Mutating a nanobody against an Acinetobacter WG repeat-containing protein

The target, a WG repeat-containing protein from Acinetobacter, or possibly one domain of it: MKRTEIFNNFQCPFINGIFLHNGEIFVLDYRNKDNATVDIVRKLNFFDDKVKKADLIDFDYMGQISYADYQIRYGEGSFGGDGVVGLFLKNELVWFLFLENSNPFCKAIIKDHIVFVQSTNGVIFSIPIDNPQLLQVVKNPDFL

The starting nanobody, numbered sequentially along the chain: EVQLVESGGGLVQAGGSLRLSCVASGIIVELSRLAWYRQPPGNERDWVATIIGDSTRYADSVKGRFTVSRDNAKNTLYLQMNSLEPEDTATYYCWDLDRRIWGQGTLVTVSS

None of these binders has been made or assayed, so every structure and outcome here is computed.

What does valine in place of the binder's Ala59 do?

Result: Predicted affinity falls sharply. Ala59, in CDR2, only grazes the target's Asn101, and the mutant cannot be placed reliably on the target. A branched side chain may be too bulky here.

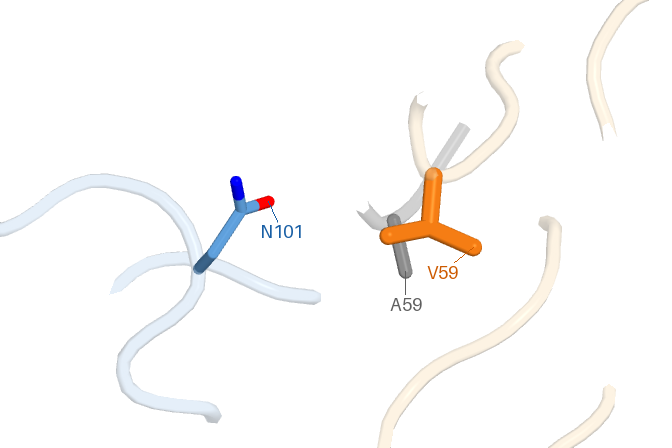
Valine replacing Ala59 near the target's Asn101, with the old side chain gray, the new one orange and target residues blue. Throughout, dashed lines are the polar contacts of just the one model drawn; some don't hold up in repeat predictions, and the text doesn't count them.

What about threonine in place of Ile28, in the binder's CDR1?

Result: The mutation is predicted to destabilize the complex greatly. Ile28 has no lasting contact with the target, yet the mutant finds no dependable binding position. The contacts do not explain this.

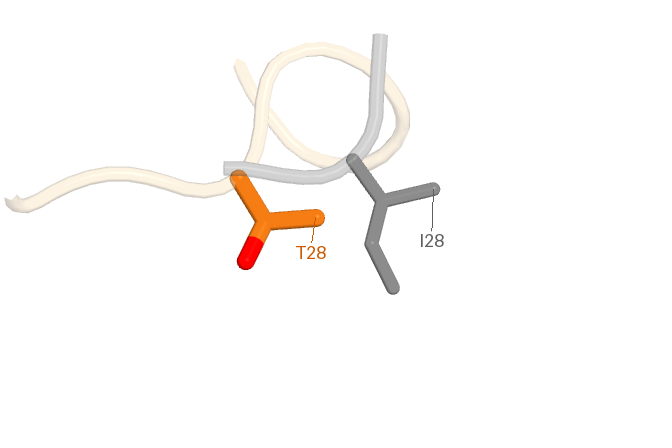
Threonine replacing Ile28, with no target residue close enough to draw.

How does methionine in place of the binder's Arg57, in CDR2, fare?

Result: The modelled interaction gets much weaker. Arg57 lies against the target's Phe14 and Phe79 and forms salt bridges with its Asp82 and Glu100. Methionine could offer nonpolar contact but has no charge for the acids, which may be why no convincing complex emerges.

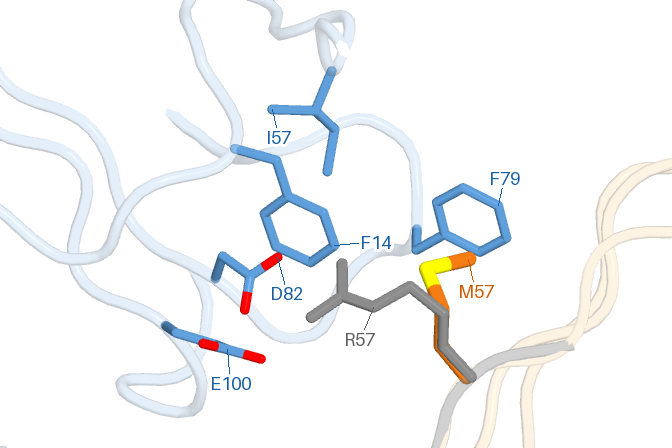
Methionine replacing Arg57, overlaid on the earlier pose, near the target's Phe14, Phe79, Asp82 and Glu100.

And lysine in place of the binder's Arg57?

Result: This is predicted to weaken binding severely, leaving the docking uncertain. Lysine keeps the positive charge, so charge alone seems insufficient. Arginine's broad, flat guanidinium group is probably better at spanning the target's Asp82 and Glu100 while resting against aromatic rings.

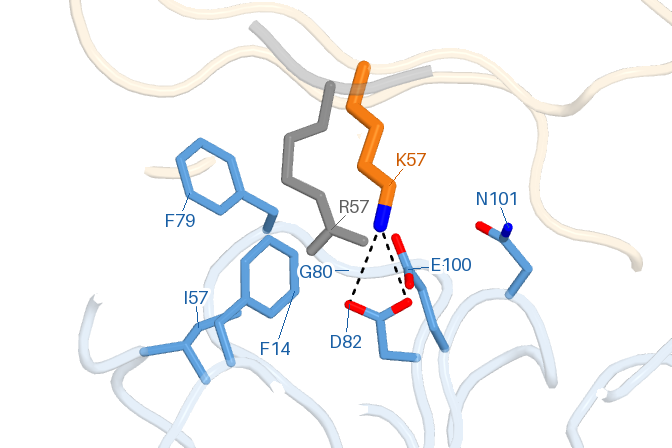
Lysine replacing Arg57 near the target's Phe14, Phe79, Asp82 and Glu100.

What follows from asparagine in place of Arg33, in the binder's CDR1?

Result: The predicted effect is strongly negative. Arg33 hydrogen-bonds to the backbone of the target's Ser78, whereas the mutant has no trustworthy placement. Asparagine can donate hydrogen bonds too, but is probably too short to reach.

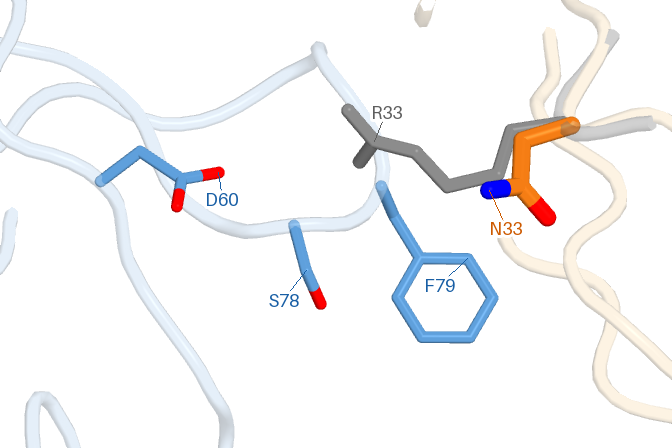
Asparagine replacing Arg33, overlaid on the earlier pose, near the target's Asp60, Ser78 and Phe79.

What happens when the binder takes arginine in place of Glu30, isoleucine in place of Leu34 and lysine in place of Ser55?

Result: Predicted affinity rises, and this mutant becomes the current lead. CDR1 positions 30 and 34 make no stable target contact before or after. In CDR2, Lys55 rests against the target's Phe79, as serine did. A longer side chain may cover the ring better, and added positive charge may suit this acidic surface, but no single mutation can be credited.

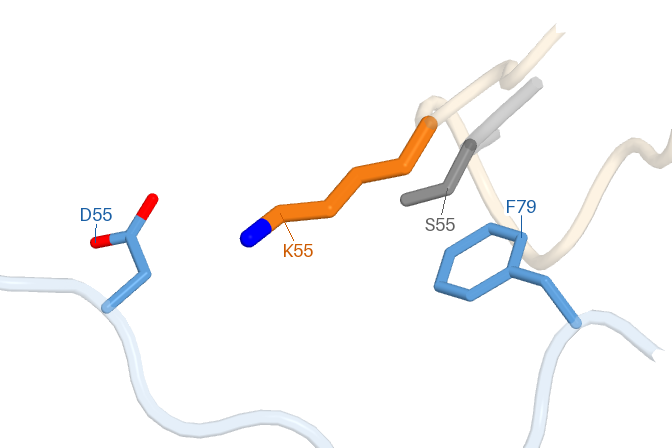
Lysine replacing Ser55 near the target's Asp55 and Phe79.

What does tyrosine in place of Ala35 do to the current lead?

Result: It is predicted to destabilize the complex severely. The binder's Ala35, in CDR1, just brushes the target's Phe79, and with tyrosine no credible arrangement is found. A large ring plausibly crowds the space that the target's loop needs.

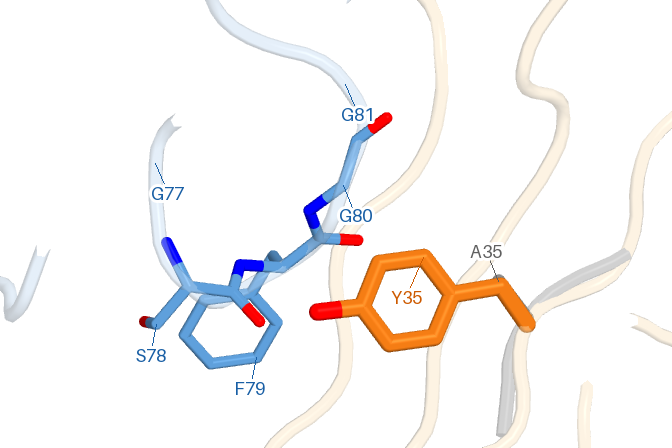
Tyrosine replacing Ala35, overlaid on the earlier pose, near the target's Ser78, Phe79 and Gly80.

How does arginine in place of the binder's Lys55 compare?

Result: The modelled interaction gets weaker, so lysine stays. Both side chains are positive and both lie against the target's Phe79. The unchanged contact leaves the difference unexplained.

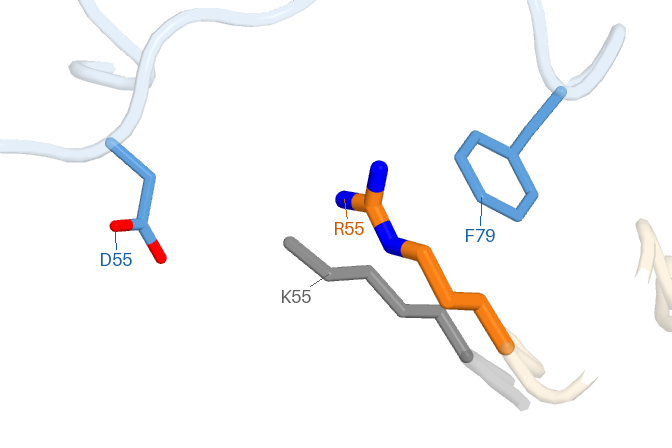
Arginine replacing Lys55 near the target's Asp55 and Phe79.

What does methionine in place of Arg57 do, now in the current lead?

Result: Predicted affinity again falls steeply, and the complex is poorly defined. The binder's Arg57 still joins the target's Phe14, Phe79, Asp82 and Glu100, and the mutations carried forward apparently cannot make up for losing it.

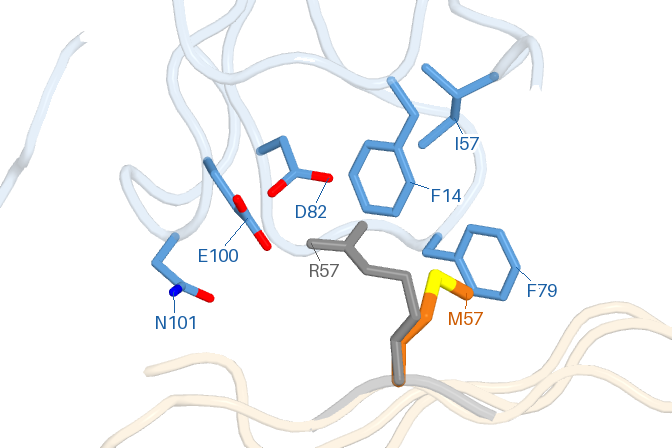
Methionine replacing Arg57, overlaid on the earlier pose, near the target's Phe14, Phe79, Asp82 and Glu100.

What about tyrosine in place of the binder's Arg57?

Result: The predicted effect is heavily negative, with no reliable docking. Tyrosine could meet the target's Phe14 and Phe79, but cannot form salt bridges with Asp82 and Glu100. Taken with methionine and lysine, this suggests that the site needs arginine's charge and shape together.

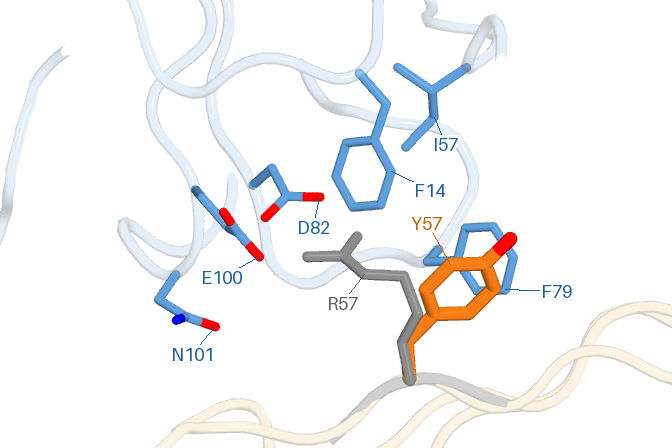
Tyrosine replacing Arg57, overlaid on the earlier pose, near the target's Phe14, Phe79, Asp82 and Glu100.

How does asparagine in place of Leu97, in the binder's CDR3, turn out?

Result: It is predicted to weaken binding greatly. Leu97 presses against the target's Phe79, and the mutant's position on the target becomes doubtful. A polar amide is likely a poor substitute for leucine's hydrocarbon surface beside that ring.

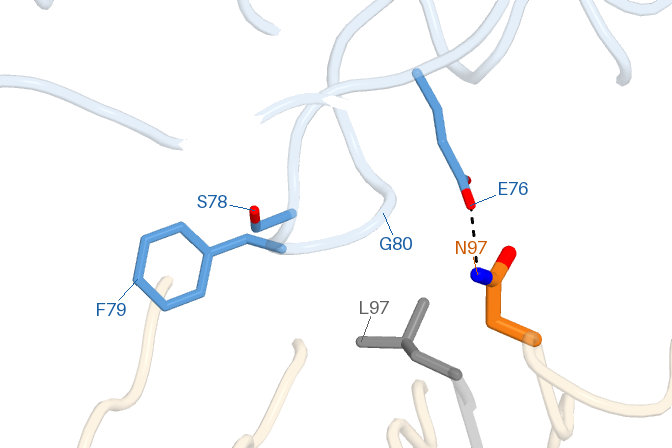
Asparagine replacing Leu97 near the target's Glu76, Ser78, Phe79 and Gly80.

What is the effect of asparagine in place of the binder's Tyr58?

Result: The mutation is predicted to stabilize the complex and joins the current lead. This CDR2 position has only marginal contact with the target's Asn101, both before and after, so the contacts do not account for the gain.

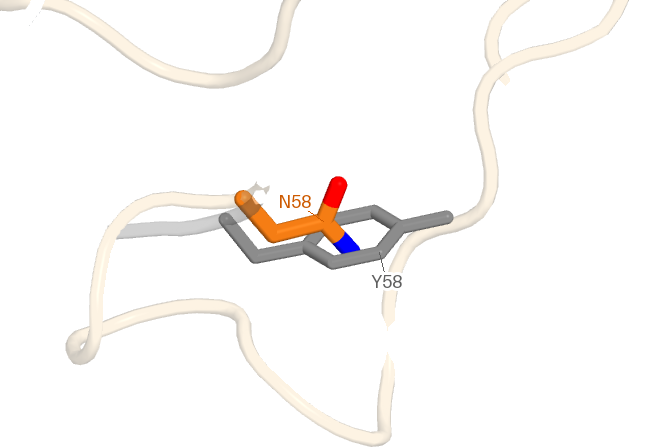
Asparagine replacing Tyr58, with no target residue close enough to draw.

What comes of histidine in place of the binder's Leu97?

Result: Predicted affinity falls a long way, and no well-defined complex forms. Histidine is more polar and more rigid than leucine, and probably cannot reproduce its snug fit against the target's Phe79.

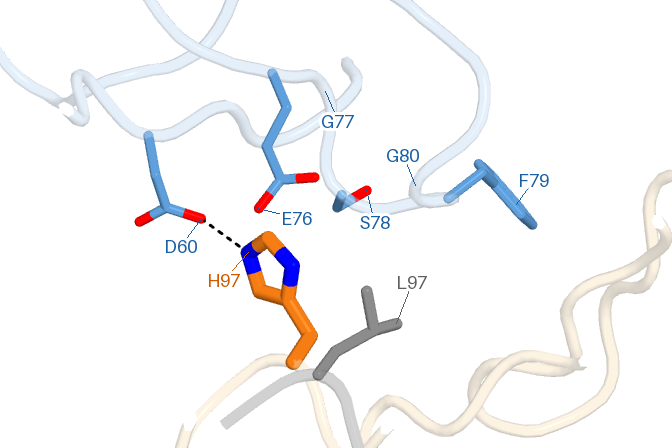
Histidine replacing Leu97 near the target's Glu76, Ser78, Phe79 and Gly80.

How does the binder respond to aspartate in place of Ala35?

Result: The modelled interaction gets far weaker. Alanine's light touch on the target's Phe79 gives way to an uncertain placement. Aspartate would put a charge beside a nonpolar ring and, like tyrosine, is larger than alanine, so this spot seems to need something small and neutral.

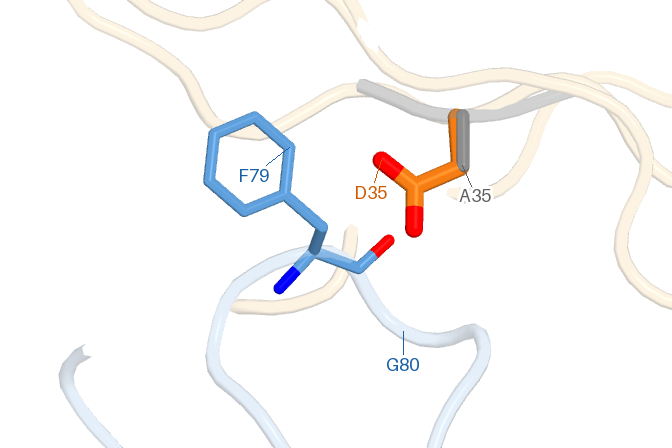
Aspartate replacing Ala35, overlaid on the earlier pose, near the target's Phe79 and Gly80.

What does glycine in place of the binder's Ala59 do?

Result: The predicted effect is positive, and Gly59 is carried forward. Like alanine, it only skims the target's Asn101, so no new contact explains the gain. Given valine's earlier loss, less bulk or greater backbone freedom may help here.

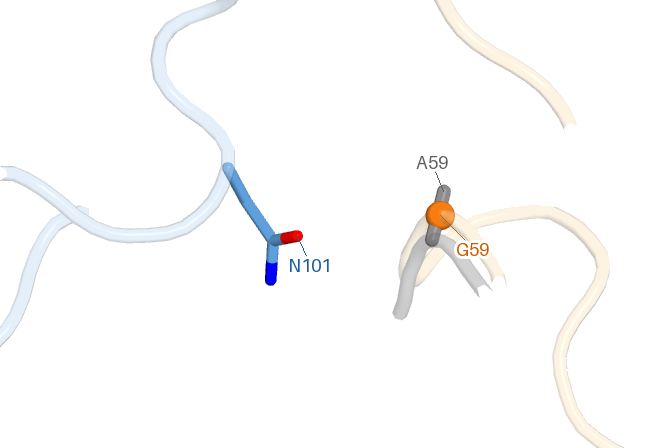
Glycine replacing Ala59 near the target's Asn101.

What if the binder has aspartate in place of Leu31, leucine in place of Ile34 and alanine in place of Gly59?

Result: The combination is predicted to destabilize the complex greatly, and no dependable docking remains. In the current lead, CDR1 positions 31 and 34 have no persistent target contact, and Gly59 grazes the target's Asn101. Leu34 and Ala59 both occur in the starting design, which does dock, so suspicion falls on Asp31, though it is never tried alone.

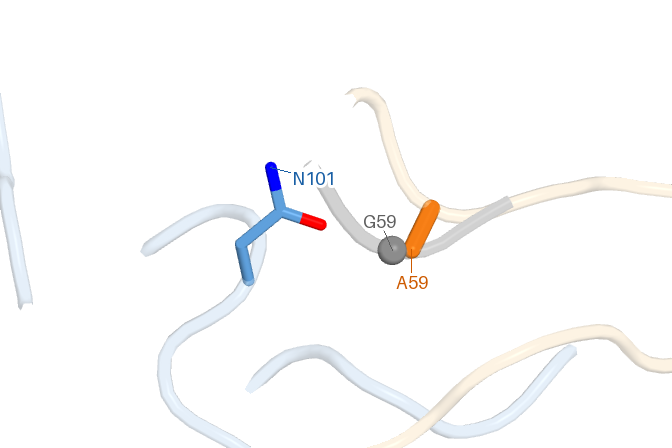
Alanine replacing Gly59 near the target's Asn101.

What about asparagine in place of Arg33, valine in place of Thr50 and histidine in place of Asn58, all in the binder?

Result: Predicted affinity falls drastically, with no convincing placement. In the current lead, Arg33 forms a salt bridge with the target's Asp60 besides bonding to the Ser78 backbone. Thr50, in CDR2, lies against the target's Phe79 and hydrogen-bonds to its backbone, which valine's side chain cannot do. Asn58 just brushes the target's Asn101. Asn33 alone caused a large loss earlier and may be enough here, so the cost of the other mutations is unknown.

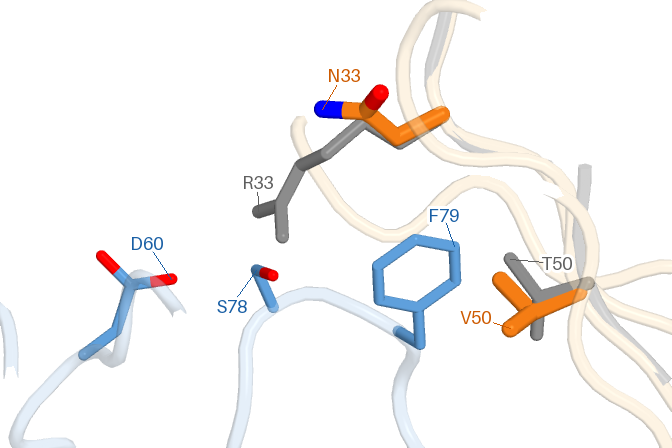
Asparagine replacing Arg33 and valine replacing Thr50, overlaid on the earlier pose, near the target's Asp60, Ser78 and Phe79.

How does tyrosine in place of the binder's Leu97 fare?

Result: It is predicted to weaken binding severely, leaving the complex unresolved. Tyrosine might stack with the target's Phe79, but is bulkier than leucine and has a polar tip. With asparagine and histidine also losing, the space seems to suit a compact aliphatic side chain.

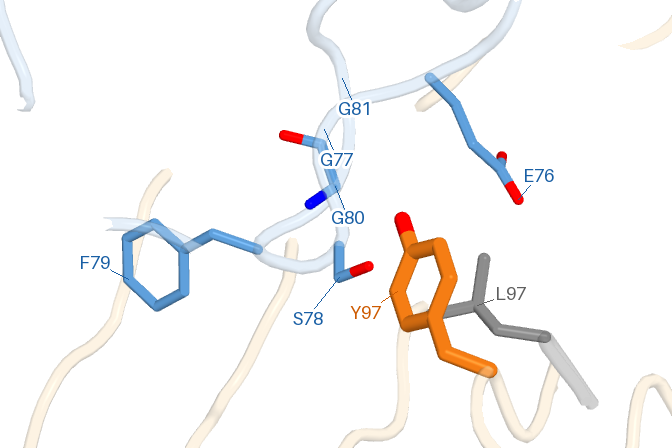
Tyrosine replacing Leu97 near the target's Glu76, Ser78, Phe79 and Gly80.

The best design overall carries Arg30, Ile34, Lys55, Asn58 and Gly59. It is predicted to bind far more strongly than the starting nanobody, and its interface is modelled with confidence.

Its sequence: EVQLVESGGGLVQAGGSLRLSCVASGIIVRLSRIAWYRQPPGNERDWVATIIGDKTRNGDSVKGRFTVSRDNAKNTLYLQMNSLEPEDTATYYCWDLDRRIWGQGTLVTVSS

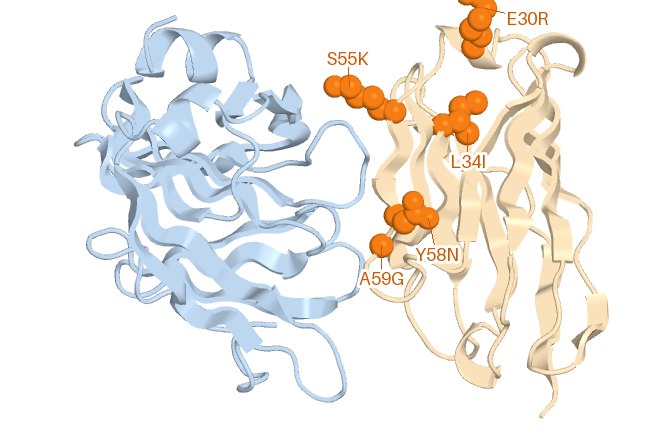
The whole final complex, with the target pale blue, the binder pale orange and side chains that differ from the start as orange spheres.

For this target, the predictions favor a binder that surrounds the loop residue Phe79, using Thr50, Ile52, Lys55, Arg57 and Leu97, with a small Ala35 leaving room. They also favor arginines facing the target's acids: Arg57 at Asp82 and Glu100, Arg33 at Asp60, and Arg100 at Glu76, beside Met62.

The binder's framework contributes too, although these positions, like Ile52 and Arg100, are never varied. Its Tyr37 and Trp47 hold the target's stretch from Phe79 to Gly81, and its Glu44, Asp46 and Asp60 meet the target's Asn121, Asn103 and Asn101, respectively.

At the edge of the interface, the predictions favor lysine over arginine at binder position 55, asparagine over tyrosine at 58, and glycine at 59. They disfavor replacing Arg57, even with lysine, shortening Arg33, putting polar or aromatic residues at 97, and adding bulk or charge at 35 or bulk at 59. Even a residue away from the target, such as the binder's Ile28, can be costly to change.